Researcher: The target is a STAS domain-containing protein from Verrucomicrobiota: MKQNLDITTGTLTVAFPGDVLSTNVDSLRQATFAALESPEIKNSAWMTLRLDLTAAKMVDSAGLNLIVSIIKAVKSRGGSVRATVGNPNVYRTFIFTRLDKQLELAQAA

The starting binder is a nanobody, numbered sequentially along its chain: QVQLQESGGGLVQPGGSLRLSCAASGSISSDFLVGWYRQAPGKQRELVAAIYGNGIINYADSVKGRFTISRDNAKNTVYLQMNSLKPEDTAVYYCTALSRALPTRYWGQGTQVTVSS

Co-folded model of the target and the binder:
């Protein structure tokens, strides 16, 4: 997992390295929330979390629950989430589960 | 296009107070993130206080309880009330605004605050 804070755009980018599944979701949760609670990120004025899922070919129900947890955490501080997906099956999963109604969804070219 | 102009800086003794104002020359809506950063000589610019579009306020730990941020949307103005000032508060204070629609951050030119006996 990689992250980058861009204070010019007020955007925190969190990039997941692959699929988001029950087999790896605990590690991704720990890393993401540790980053969100770090002083550098917690005490900066950013508005948008860009969740980069372009490396994911699959997201299961545990992965979707993690993404919902991230959305809740970002909204609780006054921000919003933009998710970018690459794989069409992941895109359709967001649409079918209505997760696209809780964040801004984009599909990478 | 938003332009920001700070005022209210100056020289003050430790324990004193100052109120900074930031006038916006463009329309800023209530959903802008607005706030104050500061930069001391030789240091990186750091967050002091911010108001998010949903009304949530974030303060740096070093200023909690001493500084109060507010905004007056009718006057297009953001304020920073600084009480119990300390020498470590000496910095150039910059007003900032961030629009989600144009994801760019606007900065003022800065106002100097000096806390010295």
């Amino acid at each position: 997992m990689k992250q980058n804070l861009d204070i010019t755009t007020g955007t925190l980018t969190v990039a997941f390295p692959g699929d988001v599944l029950s087999t790896n979701v605990d590690s991704l949760r720990q890393a993401t929330f540790a980053a969100l609670e770090s002083p550098e990120i917690k005490n900066s004025a950013w508005m948008t979390l860009r969740l980069d899922l372009t490396a994911a070919k699959m997201v299961d129900s545990a992965g979707l629950n993690l993404i919902v947890s991230i959305i809740k955490a970002v909204k609780s501080r006054g921000g919003s989430v933009r998710a970018t997906v690459g794989n069409p099956n992941v895109y359709r999963t967001f649409i079918f589960t209505r997760l696209d109604k809780q964040l801004e969804l984009a599909q990478a070219a | 296009q938003v332009q920001l102009q700070e005022s209210g800086g100056g020289l003050v003794q430790p324990g004193g107070s100052l109120r900074l104002s930031c006038a916006a020359s463009g329309s800023i809506s209530s959903d802008f993130l607005v706030g104050w950063y500061r930069q001391a000589p030789g240091k990186q610019r750091e967050l002091v206080a911010a108001i998010y579009g949903n009304g949530i306020i974030n303060y740096a730990d070093s200023v909690k309880g001493r500084f109060t941020i507010s905004r007056d949307n009718a006057k297009n103005t953001v304020y920073l009330q600084m009480n119990s000032l300390k020498p470590e508060d000496t910095a150039v204070y910059y007003c900032t605004a961030l629009s989600r629609a144009l994801p760019t951050r606007y900065w003022g030119q800065g106002t100097q605050v000096t806390v010295s006996s």

Modeller: The structures and binding effects discussed here are all computed predictions rather than measurements.

Researcher: Does N54Y, in CDR2, make this nanobody a weaker binder of the target?

Modeller: Yes, it is predicted to be much weaker. N54 only grazes the target's K75 and G78, and with tyrosine there the binder has no reliable pose. The site may lack room for an aromatic ring. The starting design remains the reference, the best so far, on which each trial builds.

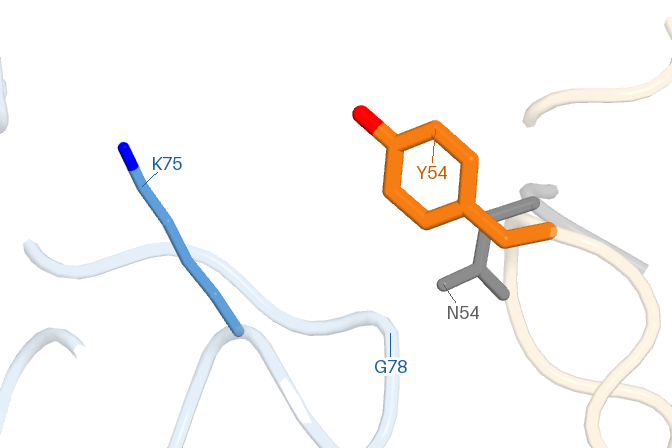
N54Y beside target K75 and G78, with the old side chain in gray, the new one in orange and target residues in blue. Here and below, any dashes link polar atoms that lie close in one sampled model; the description keeps to bonds found in a majority of the models.

Researcher: True or false: compared with the reference, Y52F in CDR2 changes binding very little.

Modeller: False; predicted binding deteriorates. Y52 hydrogen-bonds to the target's R77 and W46 backbone and rests against G78. The variant cannot be placed with confidence. Phenylalanine keeps the ring but lacks the hydroxyl, which suggests that those hydrogen bonds matter.

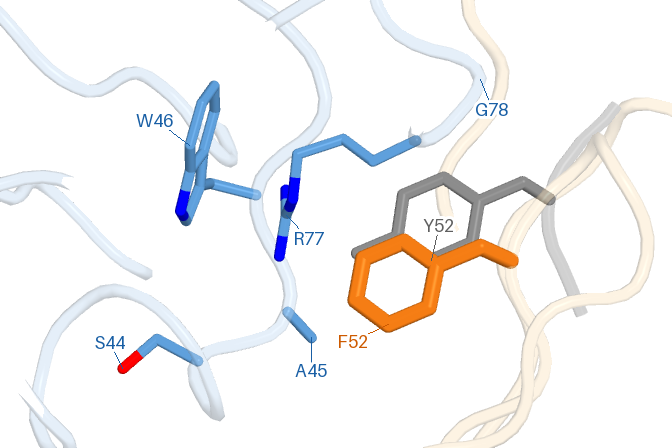
Y52F with target W46, R77 and G78.

Researcher: Would Y59N, also in CDR2, strengthen the binder's grip?

Modeller: Yes, it strengthens modelled binding. Neither residue makes a steady contact with the target. Elsewhere, binder L33 gains packing against target W46, while binder R105 loses its packing against target T8. Any effect seems indirect, and the contacts don't clearly explain it. Y59N joins the reference.

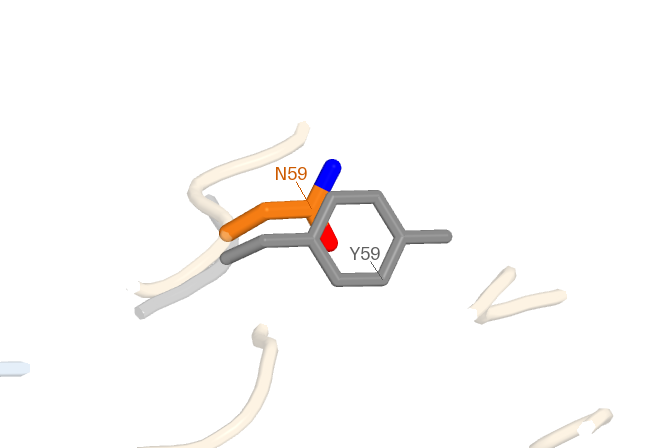
Y59N, with no target residue close enough to be drawn.

Researcher: If we introduce N58D next door, should we expect the binder to improve?

Modeller: No, expect a steep decline. N58 hydrogen-bonds to the backbone of target K42, and the aspartate variant has no dependable pose. The two side chains are similar in size, so the new negative charge is the likely problem, perhaps because it lies near backbone carbonyl oxygens.

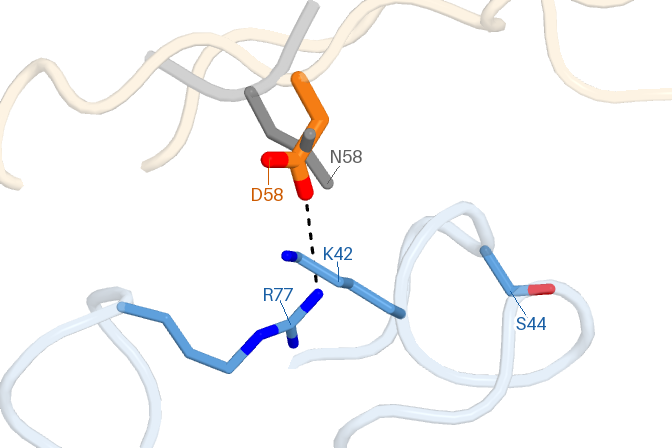
N58D near target K42, S44 and R77.

Researcher: Predict the direction in which Y52F shifts affinity now that the reference carries Y59N.

Modeller: Downward; predicted affinity drops sharply. Y52 still bonds to the target's R77 and W46 backbone in this reference, and removing its hydroxyl again leaves the pose uncertain. A loss in both backgrounds strengthens the inference that the ring alone is not enough.

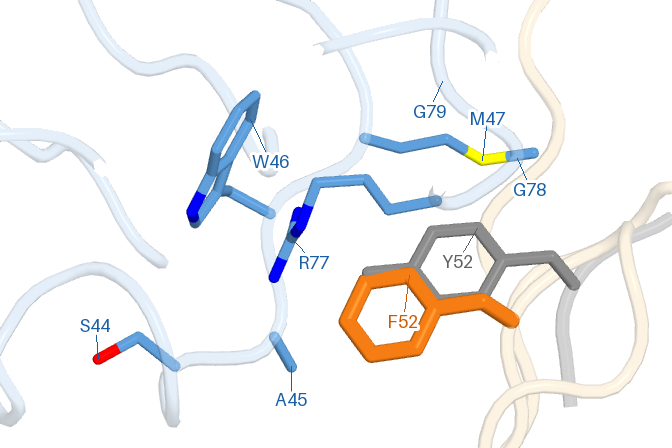
Y52F in the Y59N background, with target W46, M47, R77 and G78.

Researcher: Does combining L33V in CDR1, I56T and N59Y in CDR2, and P103E in CDR3 weaken the binder?

Modeller: No, computed binding is essentially unchanged. L33 packs against target A45, W46 and M47, whereas the smaller valine reaches only M47. T56 keeps isoleucine's contact with target R77 and adds a hydrogen bond to the S76 backbone. The restored Y59 brushes target N43. P103 scarcely meets target T8 and T9, while glutamate there forms a salt bridge with target R82. Gains and losses may cancel, but these substitutions cannot be separated here, and the reference stays as it is.

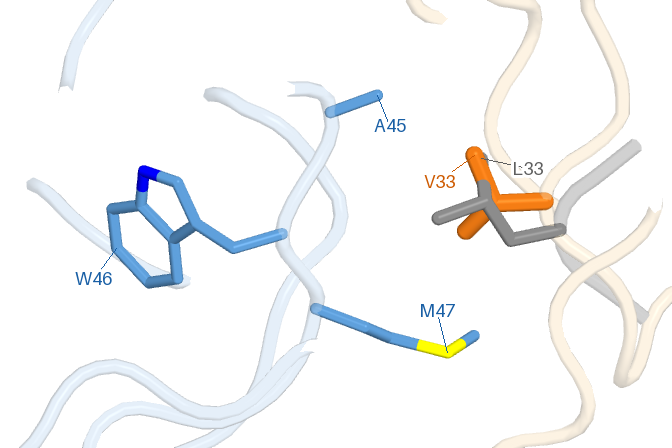
L33V facing target A45, W46 and M47.

Researcher: True or false: L33N alone changes binding very little.

Modeller: False; predicted binding deteriorates badly. Leucine covers the target's A45, W46 and M47, and with asparagine no convincing complex emerges. A polar amide probably gives up its contact with water for little return on this largely nonpolar patch.

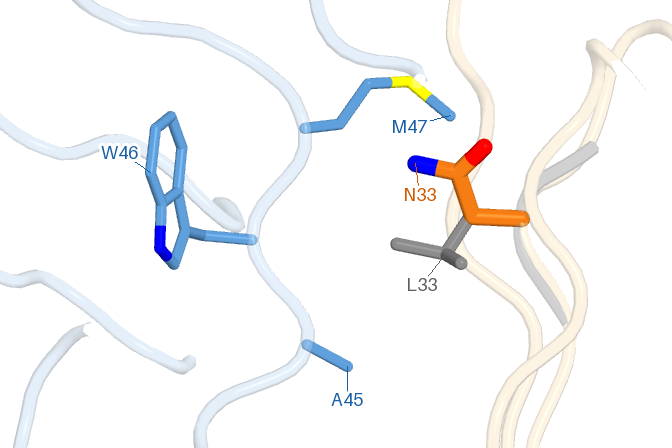
L33N laid onto the reference pose, with target A45, W46 and M47.

Researcher: Would F32V and L33F in CDR1, with R100S and P103A in CDR3, strengthen the grip?

Modeller: No, they greatly weaken the modelled grip, and the binder's placement becomes unclear. In the reference, L33 and R100 both lie against target M47, while F32 and P103 make only glancing contacts. Phenylalanine at 33 might crowd the patch and serine at 100 might fall short of it, but no single substitution can be blamed.

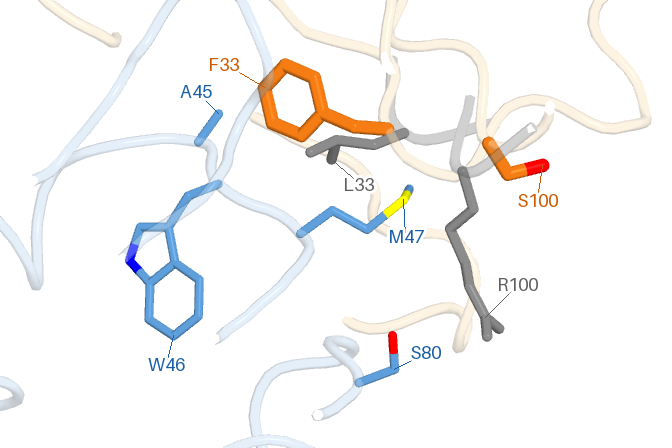
L33F and R100S laid onto the reference pose, with target A45, W46, M47 and S80.

Researcher: If we introduce N58I, should we expect an improvement?

Modeller: Yes, improvement is expected. Asparagine's hydrogen bond to the target's K42 backbone gives way to isoleucine packing against target N43. That bond is evidently dispensable, which fits the idea that aspartate's trouble is its charge. N58I is carried forward.

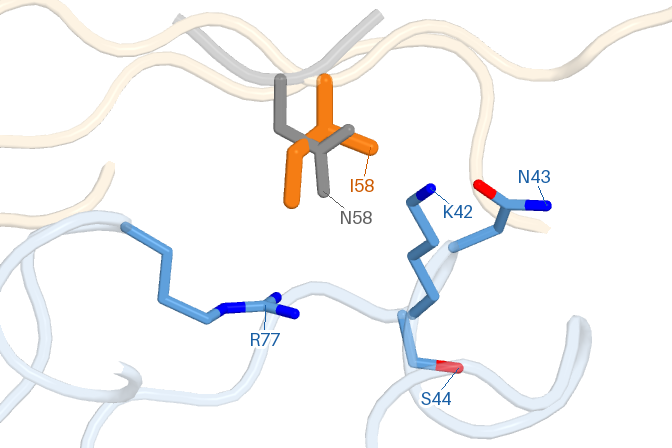
N58I beside target K42, N43 and S44.

Researcher: Predict which way R105E, in CDR3, shifts affinity.

Modeller: Downward; a large drop is predicted. R105 hydrogen-bonds to the backbone of target I7 and A45, and its own backbone pairs with that of target T8. The variant finds no trustworthy pose. Glutamate is shorter, negative and unable to donate side-chain hydrogen bonds, so it probably cannot bridge those two target loops.

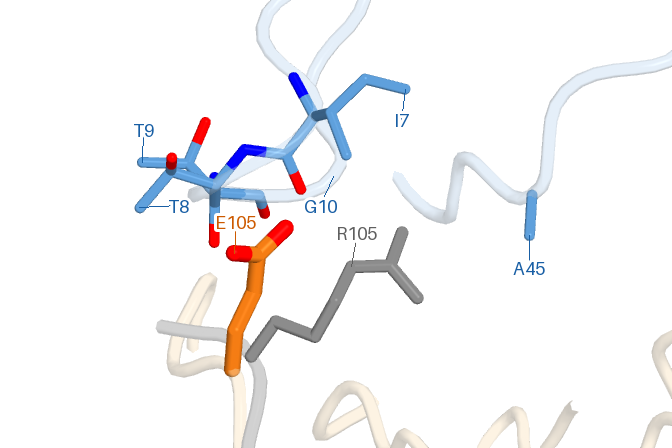
R105E laid onto the reference pose, with target I7, T8 and A45.

Researcher: Does I56T on its own make the binder weaker?

Modeller: No, it is predicted to be stronger. Both side chains rest against target R77, so the contacts don't explain the gain. Threonine keeps a branched shape and adds a hydroxyl, which may suit this polar end of a target helix. I56T enters the reference.

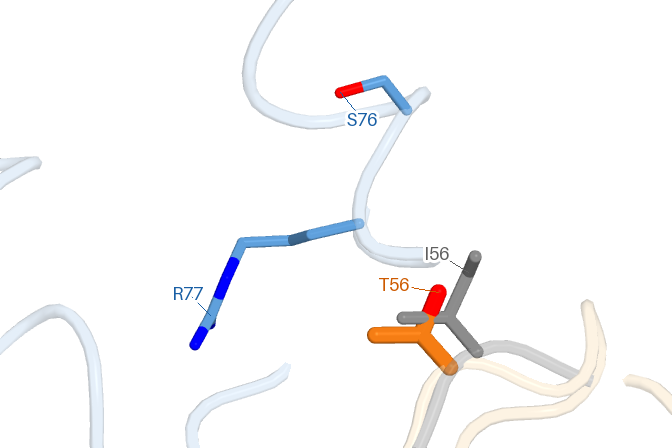
I56T next to target S76 and R77.

Researcher: True or false: P103L makes very little difference to binding.

Modeller: True, according to the prediction. Proline only skims target T9, whereas leucine packs against target R82. Meanwhile, binder Y37 gains packing with target A45, but binder I58 loses it with N43, and binder L98 with T9 and M47. Contact seems to be redistributed without net benefit, and P103 stays.

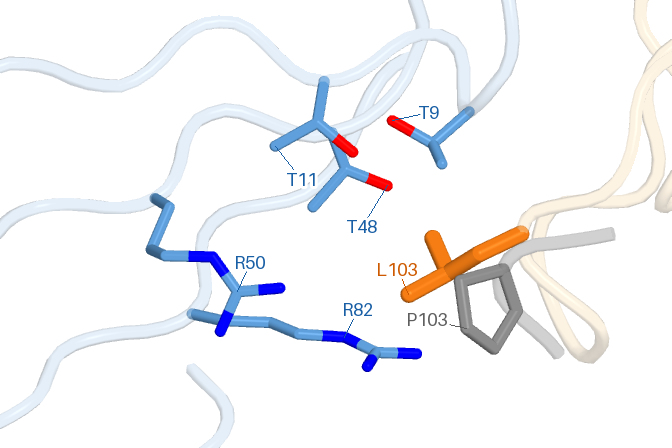
P103L with target T9, T48 and R82.

Researcher: Would L33H tighten the binder's hold?

Modeller: No, it loosens the predicted hold considerably. Leucine's packing on target A45, W46 and M47 gives way to an uncertain pose. Histidine's rigid, polar ring seems a poor match for a site that suits aliphatic side chains.

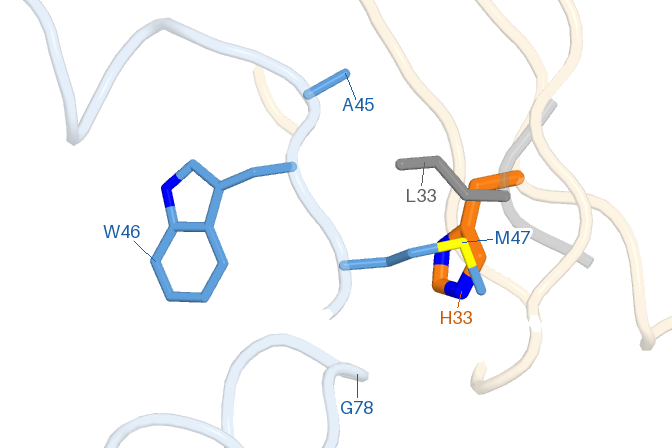
L33H with target A45, W46, M47 and G78.

Researcher: If we introduce L98R, in CDR3, should we expect the binder to improve?

Modeller: No, expect a large decline. Leucine sits against target T9, G10 and M47. Arginine keeps the M47 contact and hydrogen-bonds to target T48 and the T9 backbone. Those bonds probably fail to repay the cost of putting a long, charged side chain where a hydrophobic one fits.

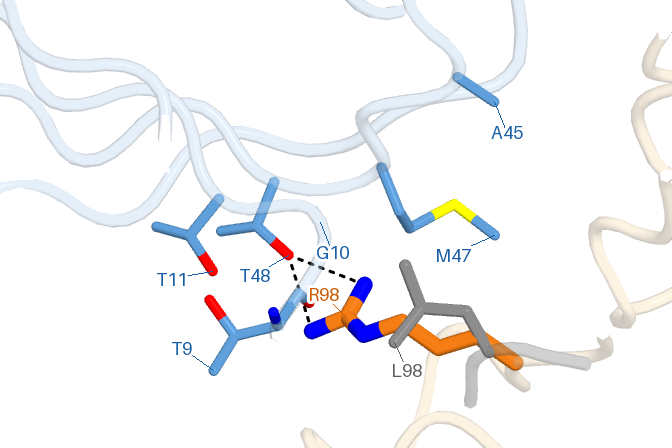
L98R among target T9, G10, M47 and T48.

Researcher: Predict the direction in which Y52A moves affinity.

Modeller: Downward; computed affinity falls a long way. Alanine still touches target G78 but loses tyrosine's hydrogen bonds and packing with W46 and R77. Binder N54 also loses a bond to the target's S76 backbone, and binder I58 its contact with N43. New contacts between binder Y37 and target A45 apparently cannot compensate.

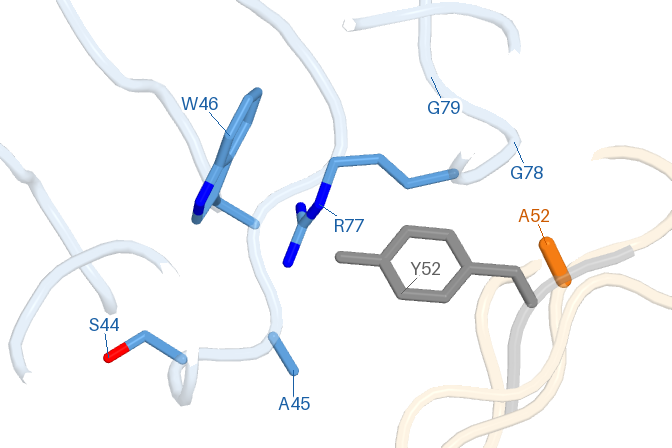
Y52A with target W46, R77 and G78.

Researcher: Does D31E, in CDR1, weaken the binder?

Modeller: No, predicted binding is about the same. Either residue only grazes target M47, so a longer side chain with the same charge probably has little to alter. The reference keeps D31.

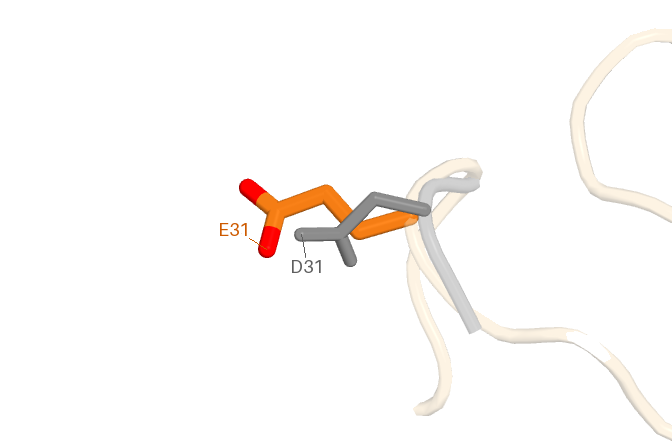
D31E, with no target residue near enough to be drawn.

Researcher: True or false: N54Y, T56S, I58Q and R100T together change binding very little.

Modeller: False; modelled binding deteriorates severely, with no reliable pose. In the reference, N54 bonds to the target's S76 backbone, T56 lies against target R77, I58 against target N43, and R100 against target M47 and S80. N54Y is a suspect given its result alone, but the others may contribute.

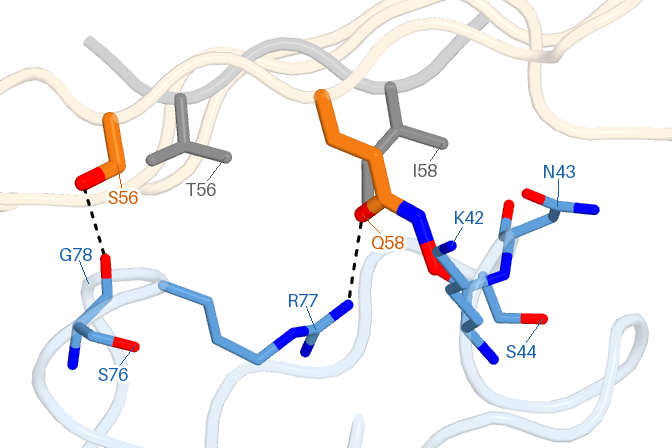
I58Q and T56S with target K42, N43, S76 and R77.

Researcher: Would F32Y and L33V in CDR1, with L98I and T104H in CDR3, strengthen the grip?

Modeller: Yes, they strengthen predicted binding. V33 and I98 both keep target M47 while giving up the leucines' other packing. Y32 brushes M47 as phenylalanine does, and H104 lightly meets target T8 and T9, where threonine has no steady contact. In the binder's framework, Y37 gains a hydrogen bond to the target's A45 backbone, and L47 picks up target N43 as binder I58 lets go. The binder may be seating itself differently, though no substitution can take the credit alone. All four are kept.

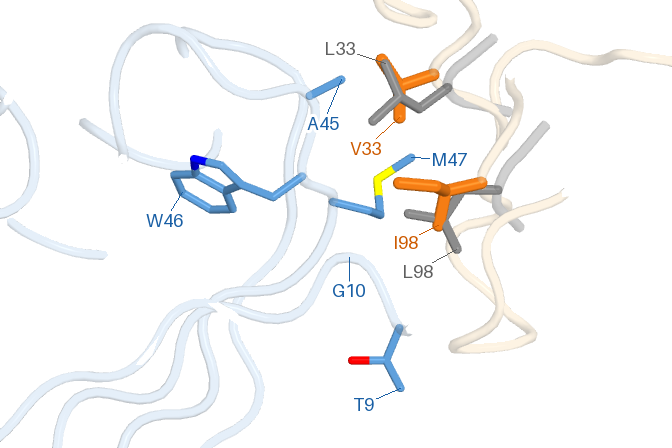
L98I and L33V with target T9, G10, A45, W46 and M47.

Researcher: Which design is best overall?

Modeller: The one carrying F32Y, L33V, I56T, N58I, Y59N, L98I and T104H. It has a confidently modelled interface and is predicted to bind far better than the start. Its sequence is: QVQLQESGGGLVQPGGSLRLSCAASGSISSDYVVGWYRQAPGKQRELVAAIYGNGTIINADSVKGRFTISRDNAKNTVYLQMNSLKPEDTAVYYCTAISRALPHRYWGQGTQVTVSS

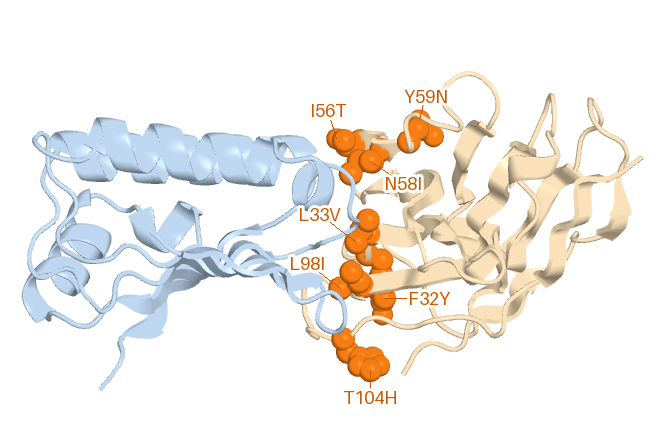
The whole final complex, with the target in pale blue, the binder in pale orange and side chains that differ from the start as orange spheres.

Researcher: What does this target want from a binder?

Modeller: The predictions favor hydrophobic packing around target M47, surrounded by hydrogen bonds to the target's backbone. M47 suits aliphatic binder residues, valine or leucine at 33 and isoleucine or leucine at 98, with R100 alongside. Binder position 52 needs tyrosine, hydroxyl included, to link target W46 and R77, and arginine at 105 ties target I7 to A45. Framework Y37 and L47 cover the target's N43 to A45.

In CDR2, the predictions favor small polar residues, N54 and T56, against target K75 to R77. They also favor isoleucine at 58 and asparagine at 59, though neither has a steady contact in the final complex. They argue against polar side chains at 33, tyrosine at 54, arginine at 98 and negative charge at 58 or 105. An added hydrogen bond or salt bridge does not by itself promise better predicted binding.